The target is a DUF2188 domain-containing protein from Terribacillus.

Target sequence: MTEKSDQYFEDRANSDEARYHVVPNADEGWGIKREGSEDHEYTASSKSDVVEEAKKRAQDAGTMAIIHDDNGQIEEQHNYES

Starting antibody Fv, numbered sequentially along each chain: VH: QVQLQESGAEVMKPGASVKISCKATGYTFTGYFMEWVKQRPGHGLEWIGEIAEFLGYIYYNEKFKGKATFTADTSSNTAYMQLSSLTSEDSAVYYCARDFLSRIYWGQGTTLTVSS VL: DIELTQSPATLSVTPGDSVSLSCRASQSVENFLHWYQQKSHESPRLLIKYASTLASGIPSRFSGSGSGTDFTLSINSVETEDFGMYFCQQANTPPVTFGGGTKLEIK

A model of the two together, with the target as the first chain:
């Protein structure tokens, strides 16, 4: 059921434990995706700008920012839980 | 309620290929990571790799590159792992697992036996 | 690959005893270290995440400590259902790796 699925995604995405990923974006350079959400929340051409924003969001939520390289491989993990 | 149901046990001959399925129920398949793990008796747990389709991300442990191939079918909420060129070293229990930060969900395991 | 060395390989104890299990990493994994329990013929069960956070539904007699390279899982007053295998897992650096395990068995 779409409503229950959307609620489940919303609950997960709003959780302090949903992690933020910085990933390549084919059209706009780099973007942020949160676990449980299929849409980019933020995009920019500069990786450093996207990384800074992801860290801020992860810090505010008390979770992790996970940084991927140009090939999509995980290169850095930043844990702000404690 | 999240559940992962793996395909049934397989008995295969050396040189064959097998495709193990992992069906997710109780949530939308996309937006999460699916992990694959191998366990042989007396050898502990070996991570095969992971797929996160919503990120366009697949990672294979170097030990399993060329052996394992991950795919997913979002319309059926099913992830697949294919193992090729089977040998007796591939005889093991294979788990799929899904990481929710507060909880991890494991499939029941698929026993693969490769024998001549 | 980051190697995780668990010790001891086997602990034989009587219910009611308290025990500590060690996991050492070949290089720092920060706090990206998780503990699992696996009983015979069952799937692994997450006990502790991020070195010290108790997983949902896990009894408070389990606790975890450590950071960097040295980690400990503690069980206060072992119960009969606690016997089985215990594995640590690092998720700091791909590939994800597991320790060889500690078997907790009844004396």
């Amino acid at each position: 059921m779409t409503e229950k699925s959307d609620q489940y995604f919303e609950d997960r995405a709003n959780s302090d434990e949903a992690r933020y990923h910085v990933v390549p974006n084919a059209d706009e350079g780099w973007g942020i995706k949160r676990e449980g959400s299929e849409d980019h929340e933020y995009t920019a051409s500069s990786k450093s700008d996207v990384v800074e924003e992801a860290k801020k969001r992860a810090q505010d939520a008390g979770t992790m920012a996970i940084i991927h390289d140009d090939n999509g491989q995980i290169e850095e993990q930043h844990n702000y839980e404690s | 309620q999240v559940q992962l149901q793996e395909s049934g046990a397989e008995v295969m001959k050396p040189g064959a290929s097998v495709k193990i399925s992992c069906k997710a129920t109780g949530y939308t398949f996309t937006g999460y990571f699916m992990e694959w793990v191998k366990q042989r008796p007396g050898h502990g747990l070996e991570w095969i790799g992971e797929i996160a389709e919503f990120l366009g991300y697949i990672y294979y442990n170097e030990k399993f590159k060329g052996k394992a191939t991950f795919t997913a079918d979002t319309s059926s909420n099913t992830a697949y792992m294919q193992l090729s060129s089977l040998t007796s070293e591939d005889s093991a229990v294979y788990y799929c697992a899904r990481d929710f930060l507060s909880r991890i969900y494991w499939g029941q395991g698929t026993t693969l036996t490769v024998s001549s | 690959d980051i190697e995780l060395t668990q010790s001891p390989a086997t602990l034989s104890v009587t219910p009611g005893d308290s025990v500590s299990l060690s996991c050492r990493a070949s290089q720092s994994v920060e706090n990206f270290l998780h503990w699992y329990q696996q009983k015979s013929h069952e799937s692994p069960r997450l006990l502790i995440k991020y070195a010290s956070t108790l997983a949902s539904g896990i009894p408070s007699r389990f606790s975890g400590s450590g950071s960097g390279t040295d980690f400990t899982l503690s069980i206060n007053s072992v119960e009969t259902e606690d016997f089985g295998m215990y594995f640590c897992q690092q998720a700091n650096t791909p590939p994800v790796t597991f320790g060889g395990g500690t078997k907790l068995e009844i004396k």

All structures and binding changes described here are computational predictions, not experimental observations.

## Trial 1

Heavy-chain Y57Q + D99Q is predicted to bind worse than the starting design. Originally, Tyr57 in CDR-H2 rests against the target's Gly72, Gln73 and Ile74, while Asp99 in CDR-H3 forms a salt bridge with its Arg19. The variant cannot be placed reliably, but losing the ring, the charge or both is a plausible cause.

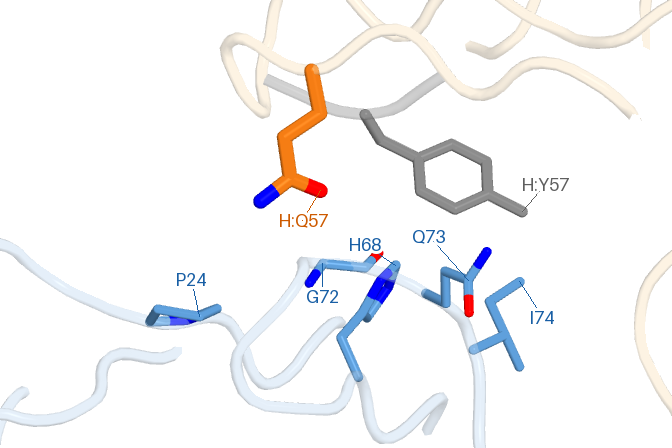
Heavy-chain Y57Q near target Gly72, Gln73 and Ile74, with the old side chain gray, the new one orange and target residues blue. Only one of the repeated predictions is pictured each time, with dashes for its possible hydrogen bonds; a bond that most other predictions lack is treated as absent in the text.

## Trial 2

Heavy-chain G31L + F100Y with light-chain T53K comes out far ahead in the prediction and becomes the running best. Leu31 in CDR-H1 keeps glycine's backbone hydrogen bond to target Gly36 and adds side-chain contact with Gly36 and Glu38. Phe100 in CDR-H3 lay against the target's Tyr8 and Arg12; tyrosine, with its added hydroxyl, instead hydrogen-bonds to the backbone of Asn14 and Ala18.

In CDR-L2, where threonine had no lasting contact, Lys53 forms a salt bridge with target Glu81 and a hydrogen bond to the Ser82 backbone. The pose also shifts, and any of these changes could contribute.

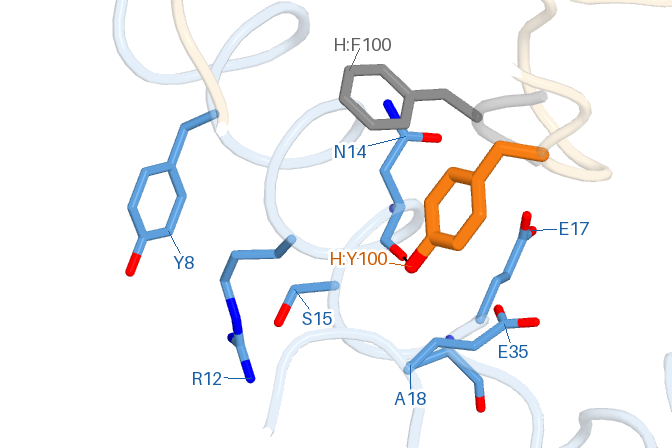
Heavy-chain F100Y with target Tyr8, Arg12, Asn14 and Ala18.

## Trial 3

Heavy-chain Y32T with light-chain N92L underperforms the running best in silico. Tyr32 in CDR-H1 covers target Glu35 and Gly36, and the shorter threonine loses that contact. Heavy-chain Phe54 also stops leaning on target Lys33, and heavy-chain Ser102 loses its backbone bond to target Glu17. Leu92 in CDR-L3 gains a backbone hydrogen bond to target Gln77, apparently too little to compensate.

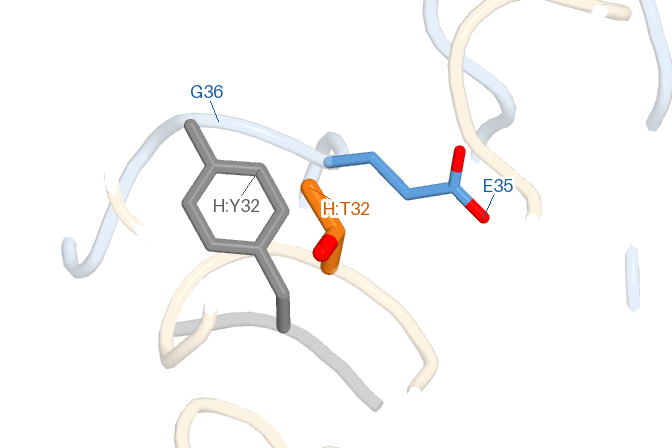
Heavy-chain Y32T beside target Glu35 and Gly36.

## Trial 4

For heavy-chain S102R with light-chain T93K, the predicted effect is positive, and the pair joins the running best. Ser102 in CDR-H3 hydrogen-bonds to target Glu17. Arginine keeps the backbone bond, and its long, positive side chain forms salt bridges with both Glu17 and Glu81. Nearby, heavy-chain Leu101 gains contact with target Thr63 and Glu81, and heavy-chain Asp99 adds a backbone bond to target Arg19.

Neither residue at light-chain 93 touches the target consistently, so arginine is the likelier contributor, though it is not tested alone.

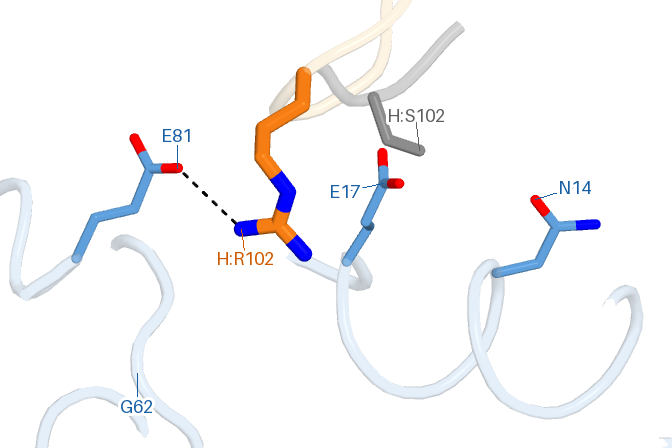
Heavy-chain S102R with target Glu17 and Glu81.

## Trial 5

Heavy-chain L55I + R102S falls far behind the running best in the prediction. Ile55 in CDR-H2 retains leucine's contacts with target His21 and Lys33 and adds Val23. Ser102, however, makes no sustained contact, and neighbouring Arg103 loses its own salt bridge to target Glu17. This suggests that charge pairing here matters, although isoleucine may share the cost.

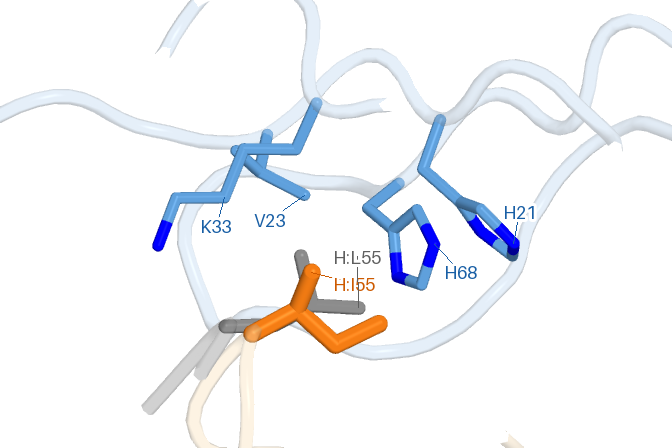
Heavy-chain L55I with target His21, Val23 and Lys33.

## Trial 6

Heavy-chain F33L with light-chain A91N is predicted to bind much worse. Phe33 in CDR-H1 sits against target His21 and Ile74, whereas leucine only grazes the surface, and heavy-chain Tyr57 loses Ile74 too. Asn91 in CDR-L3 makes the same backbone bond to target Gln77 as alanine. The contacts therefore point toward the missing aromatic ring, without isolating it.

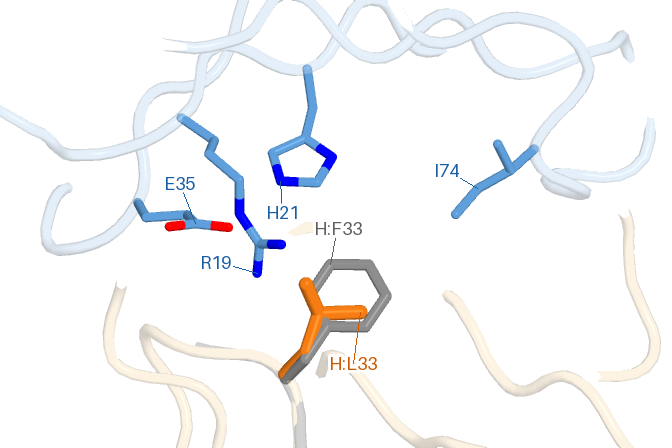
Heavy-chain F33L among target Arg19, His21, Glu35 and Ile74.

## Trial 7

With heavy-chain L31A + Y32P, the predicted effect is strongly negative. These CDR-H1 residues normally hold the target's loop at Glu35, Gly36 and Glu38. Alanine offers less surface, and proline removes the aromatic ring while constraining the backbone beside the hydrogen bond to Gly36. No trustworthy pose emerges, so these explanations remain conjecture.

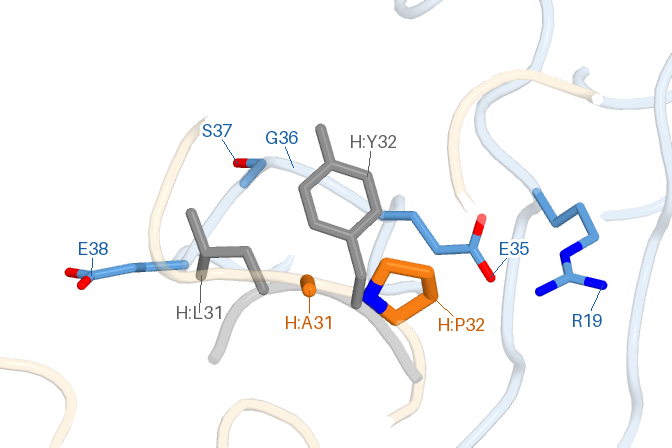
Heavy-chain L31A + Y32P laid onto the earlier design's pose, near target Glu35, Gly36 and Glu38.

## Trial 8

Heavy-chain L31V + Y59F with light-chain F32L comes out behind in the prediction. Val31 preserves leucine's contacts and adds target Ser37. Phe59 in CDR-H2, lacking tyrosine's hydroxyl, only brushes target Gln73. In CDR-L1, leucine gives up the contacts that Phe32 made with target Met64 and Gln77. The pose moves, and heavy-chain Asp99 loses its salt bridge to target Arg19, so several losses could account for the decline.

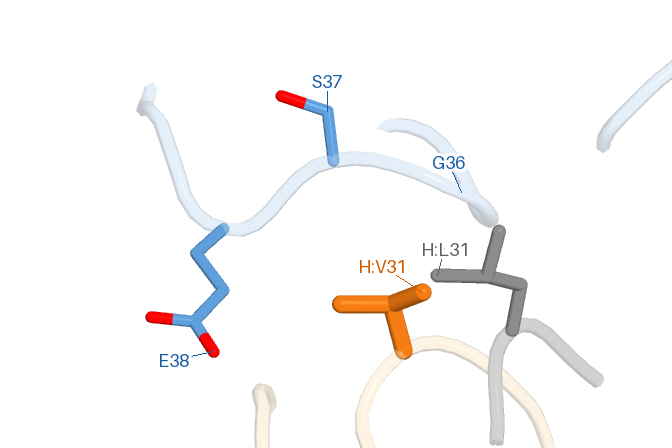
Heavy-chain L31V against target Gly36, Ser37 and Glu38.

## Trial 9

Heavy-chain Y32L + Y105S underperforms by a wide margin in silico. The model finds no dependable pose. Leucine may not replace the tyrosine ring over target Glu35 and Gly36. Tyr105 has no regular target contact, so any harm from serine there would presumably be indirect, perhaps through the shape of CDR-H3.

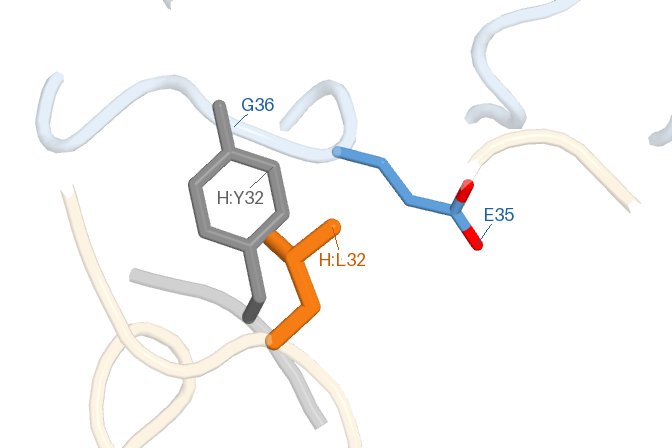
Heavy-chain Y32L near target Glu35 and Gly36.

## Trial 10

Heavy-chain L31I + F54Q + L55D is predicted to bind far worse. In the running best, Phe54 lies against target Lys33 and Glu35, with a backbone bond to Lys33, and Leu55 meets His21 and Lys33. The variant's placement is uncertain. Polar replacements probably sacrifice this nonpolar cover, and aspartate may be repelled by nearby target glutamates. The effect of isoleucine beside the target's Gly36 loop cannot be separated out.

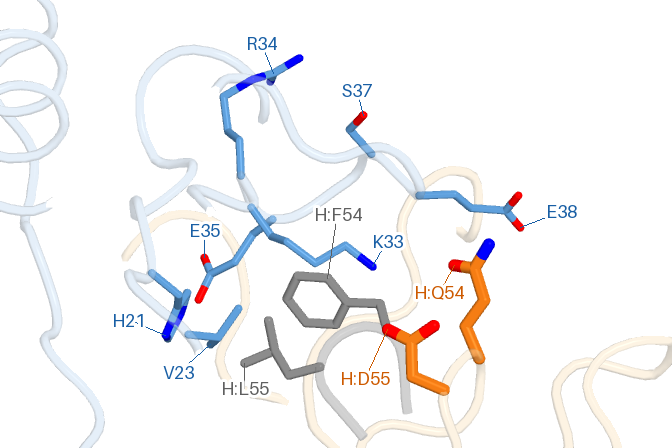
Heavy-chain F54Q + L55D laid onto the earlier design's pose, near target His21, Lys33 and Glu35.

## Trial 11

The predicted effect of heavy-chain L101I + R102Y is negative. Leu101 nestles among target Glu17, Arg19, Thr63, Met64 and Glu81; isoleucine, which branches closer to the backbone, keeps only Glu17 and Thr63. Tyr102 hydrogen-bonds to Glu81 but cannot form arginine's salt bridges. Both shape and charge seem less well matched.

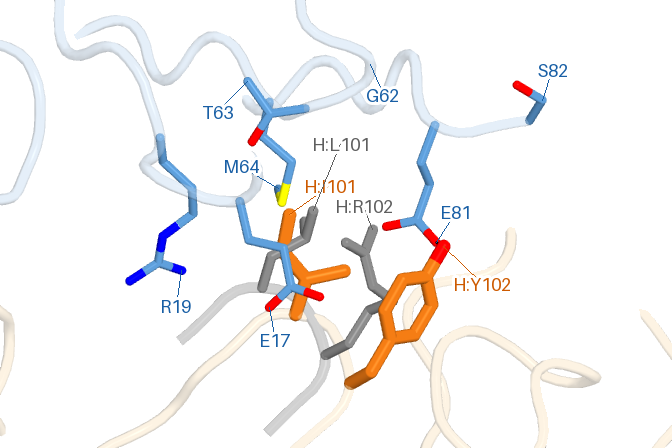
Heavy-chain L101I + R102Y with target Glu17, Arg19, Thr63, Met64 and Glu81.

## Trial 12

Heavy-chain Y57T with light-chain Y50Q lands well behind the running best in the prediction, a large loss. Tyr57 spans target His68, Gly72 and Ile74, while Tyr50 in CDR-L2 rests on target Met64. Smaller polar side chains plausibly cover these surfaces poorly, but the modelled complex is too uncertain to show how.

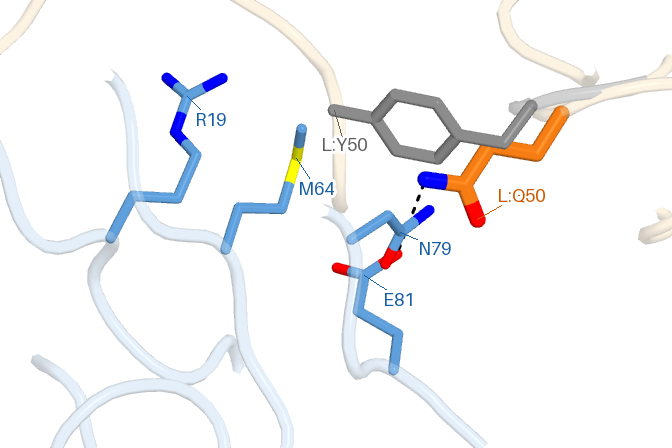
Light-chain Y50Q near target Arg19, Met64, Asn79 and Glu81.

## Trial 13

Heavy-chain Y32R with light-chain N92P is about level in the prediction, and the running best stays unchanged. Arg32 loses target Gly36 but still lies against Glu35, suggesting that a long side chain can partly stand in for tyrosine. Pro92 keeps asparagine's backbone bond to target Gln77. Elsewhere, light-chain gains at target Glu75 and Asn79 may offset heavy-chain losses at target Arg19, His68 and Glu81.

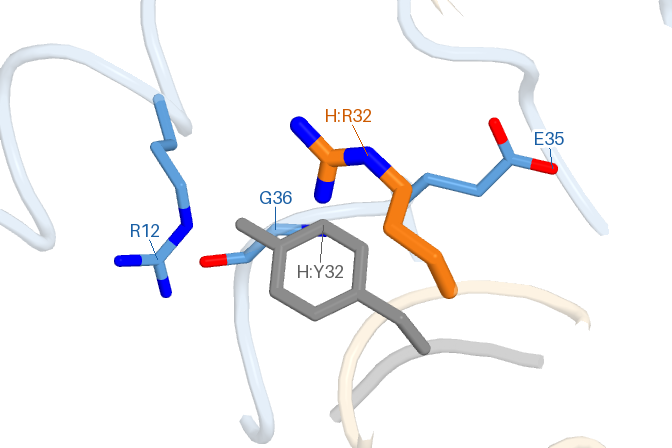
Heavy-chain Y32R with target Arg12, Glu35 and Gly36.

## Trial 14

Heavy-chain L55I + L101T with light-chain F32H underperforms heavily in silico. Ile55 again adds target Val23, but the small, polar Thr101 abandons leucine's broad contact and merely skims target Arg19. Neighbouring Arg102 loses its backbone bond to target Glu17. Light-chain His32 keeps target Gln77 but not Met64. With Thr101 also off Met64, lost nonpolar contact there is a likely part of the cost.

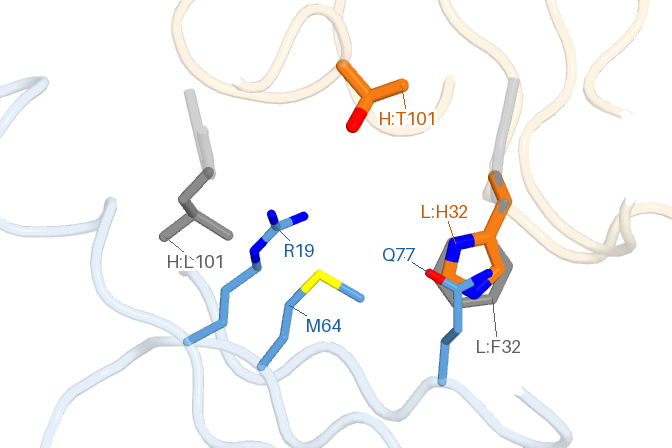
Heavy-chain L101T and light-chain F32H with target Arg19, Met64 and Gln77, the old binder laid onto the new pose.

## Trial 15

Heavy-chain Y57S + R103Y is predicted to bind much worse. Ser57 no longer reaches target His68, Gly72 or Ile74, and Tyr103 offers no contact in place of arginine's salt bridge to target Glu17. The antibody shifts, pulling heavy-chain Phe33 off target Ile74 and bringing heavy-chain Asp99 near the similarly charged target Glu35. Either substitution could be responsible.

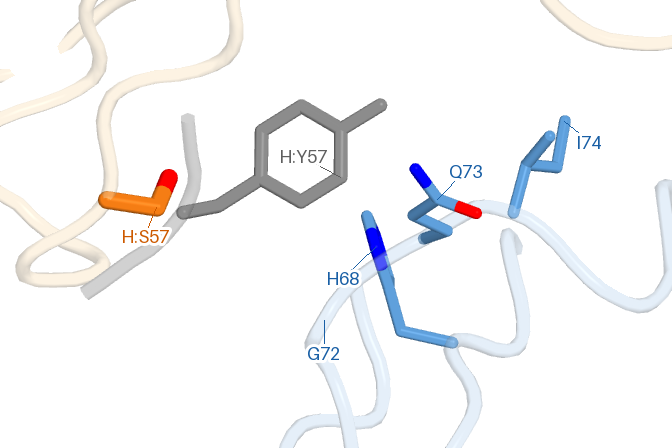
Heavy-chain Y57S near target His68, Gly72, Gln73 and Ile74.

## The overall best and what the target favors

The best design comes from trial 4 and carries heavy-chain G31L + F100Y + S102R and light-chain T53K + T93K. It is predicted to bind far better than the start, with a confidently modelled interface.

Final sequences: VH: QVQLQESGAEVMKPGASVKISCKATGYTFTLYFMEWVKQRPGHGLEWIGEIAEFLGYIYYNEKFKGKATFTADTSSNTAYMQLSSLTSEDSAVYYCARDYLRRIYWGQGTTLTVSS VL: DIELTQSPATLSVTPGDSVSLSCRASQSVENFLHWYQQKSHESPRLLIKYASKLASGIPSRFSGSGSGTDFTLSINSVETEDFGMYFCQQANKPPVTFGGGTKLEIK

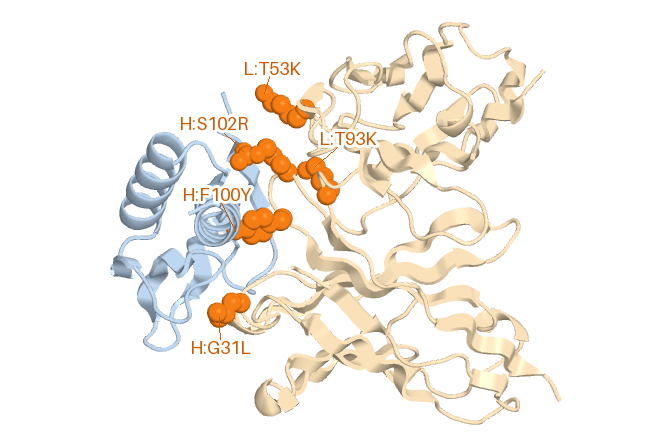
The final complex, with the target pale blue, the binder pale orange and side chains that differ from the start as orange spheres.

Because substitutions were always tried together, preferences at single positions are inferences. The predictions favor a CDR-H3 that complements the target's charges: heavy-chain Arg102 and Arg103 facing target Glu17, Arg102 also reaching Glu81, and Asp99 facing target Arg19. Between these, heavy-chain Leu101 fits around target Thr63 and Met64, and Tyr100 lies against target Asn14 and Glu17. Light-chain Lys53 reaches the target's Ser82 backbone.

Elsewhere they favor broad aromatic or nonpolar side chains: heavy-chain Phe33 and Tyr57 around target Ile74, heavy-chain Phe54 and Leu55 over target Lys33, and light-chain Phe32 and Tyr50 on target Met64. At the target's Gly36 loop, they favor heavy-chain Leu31 followed by tyrosine, with arginine a possible alternative at 32. Light-chain 92 binds through its backbone and appears more tolerant.

The changes to avoid, by these predictions, are shrinking the interface rings, making the nonpolar contacts polar, and removing the charges from CDR-H3.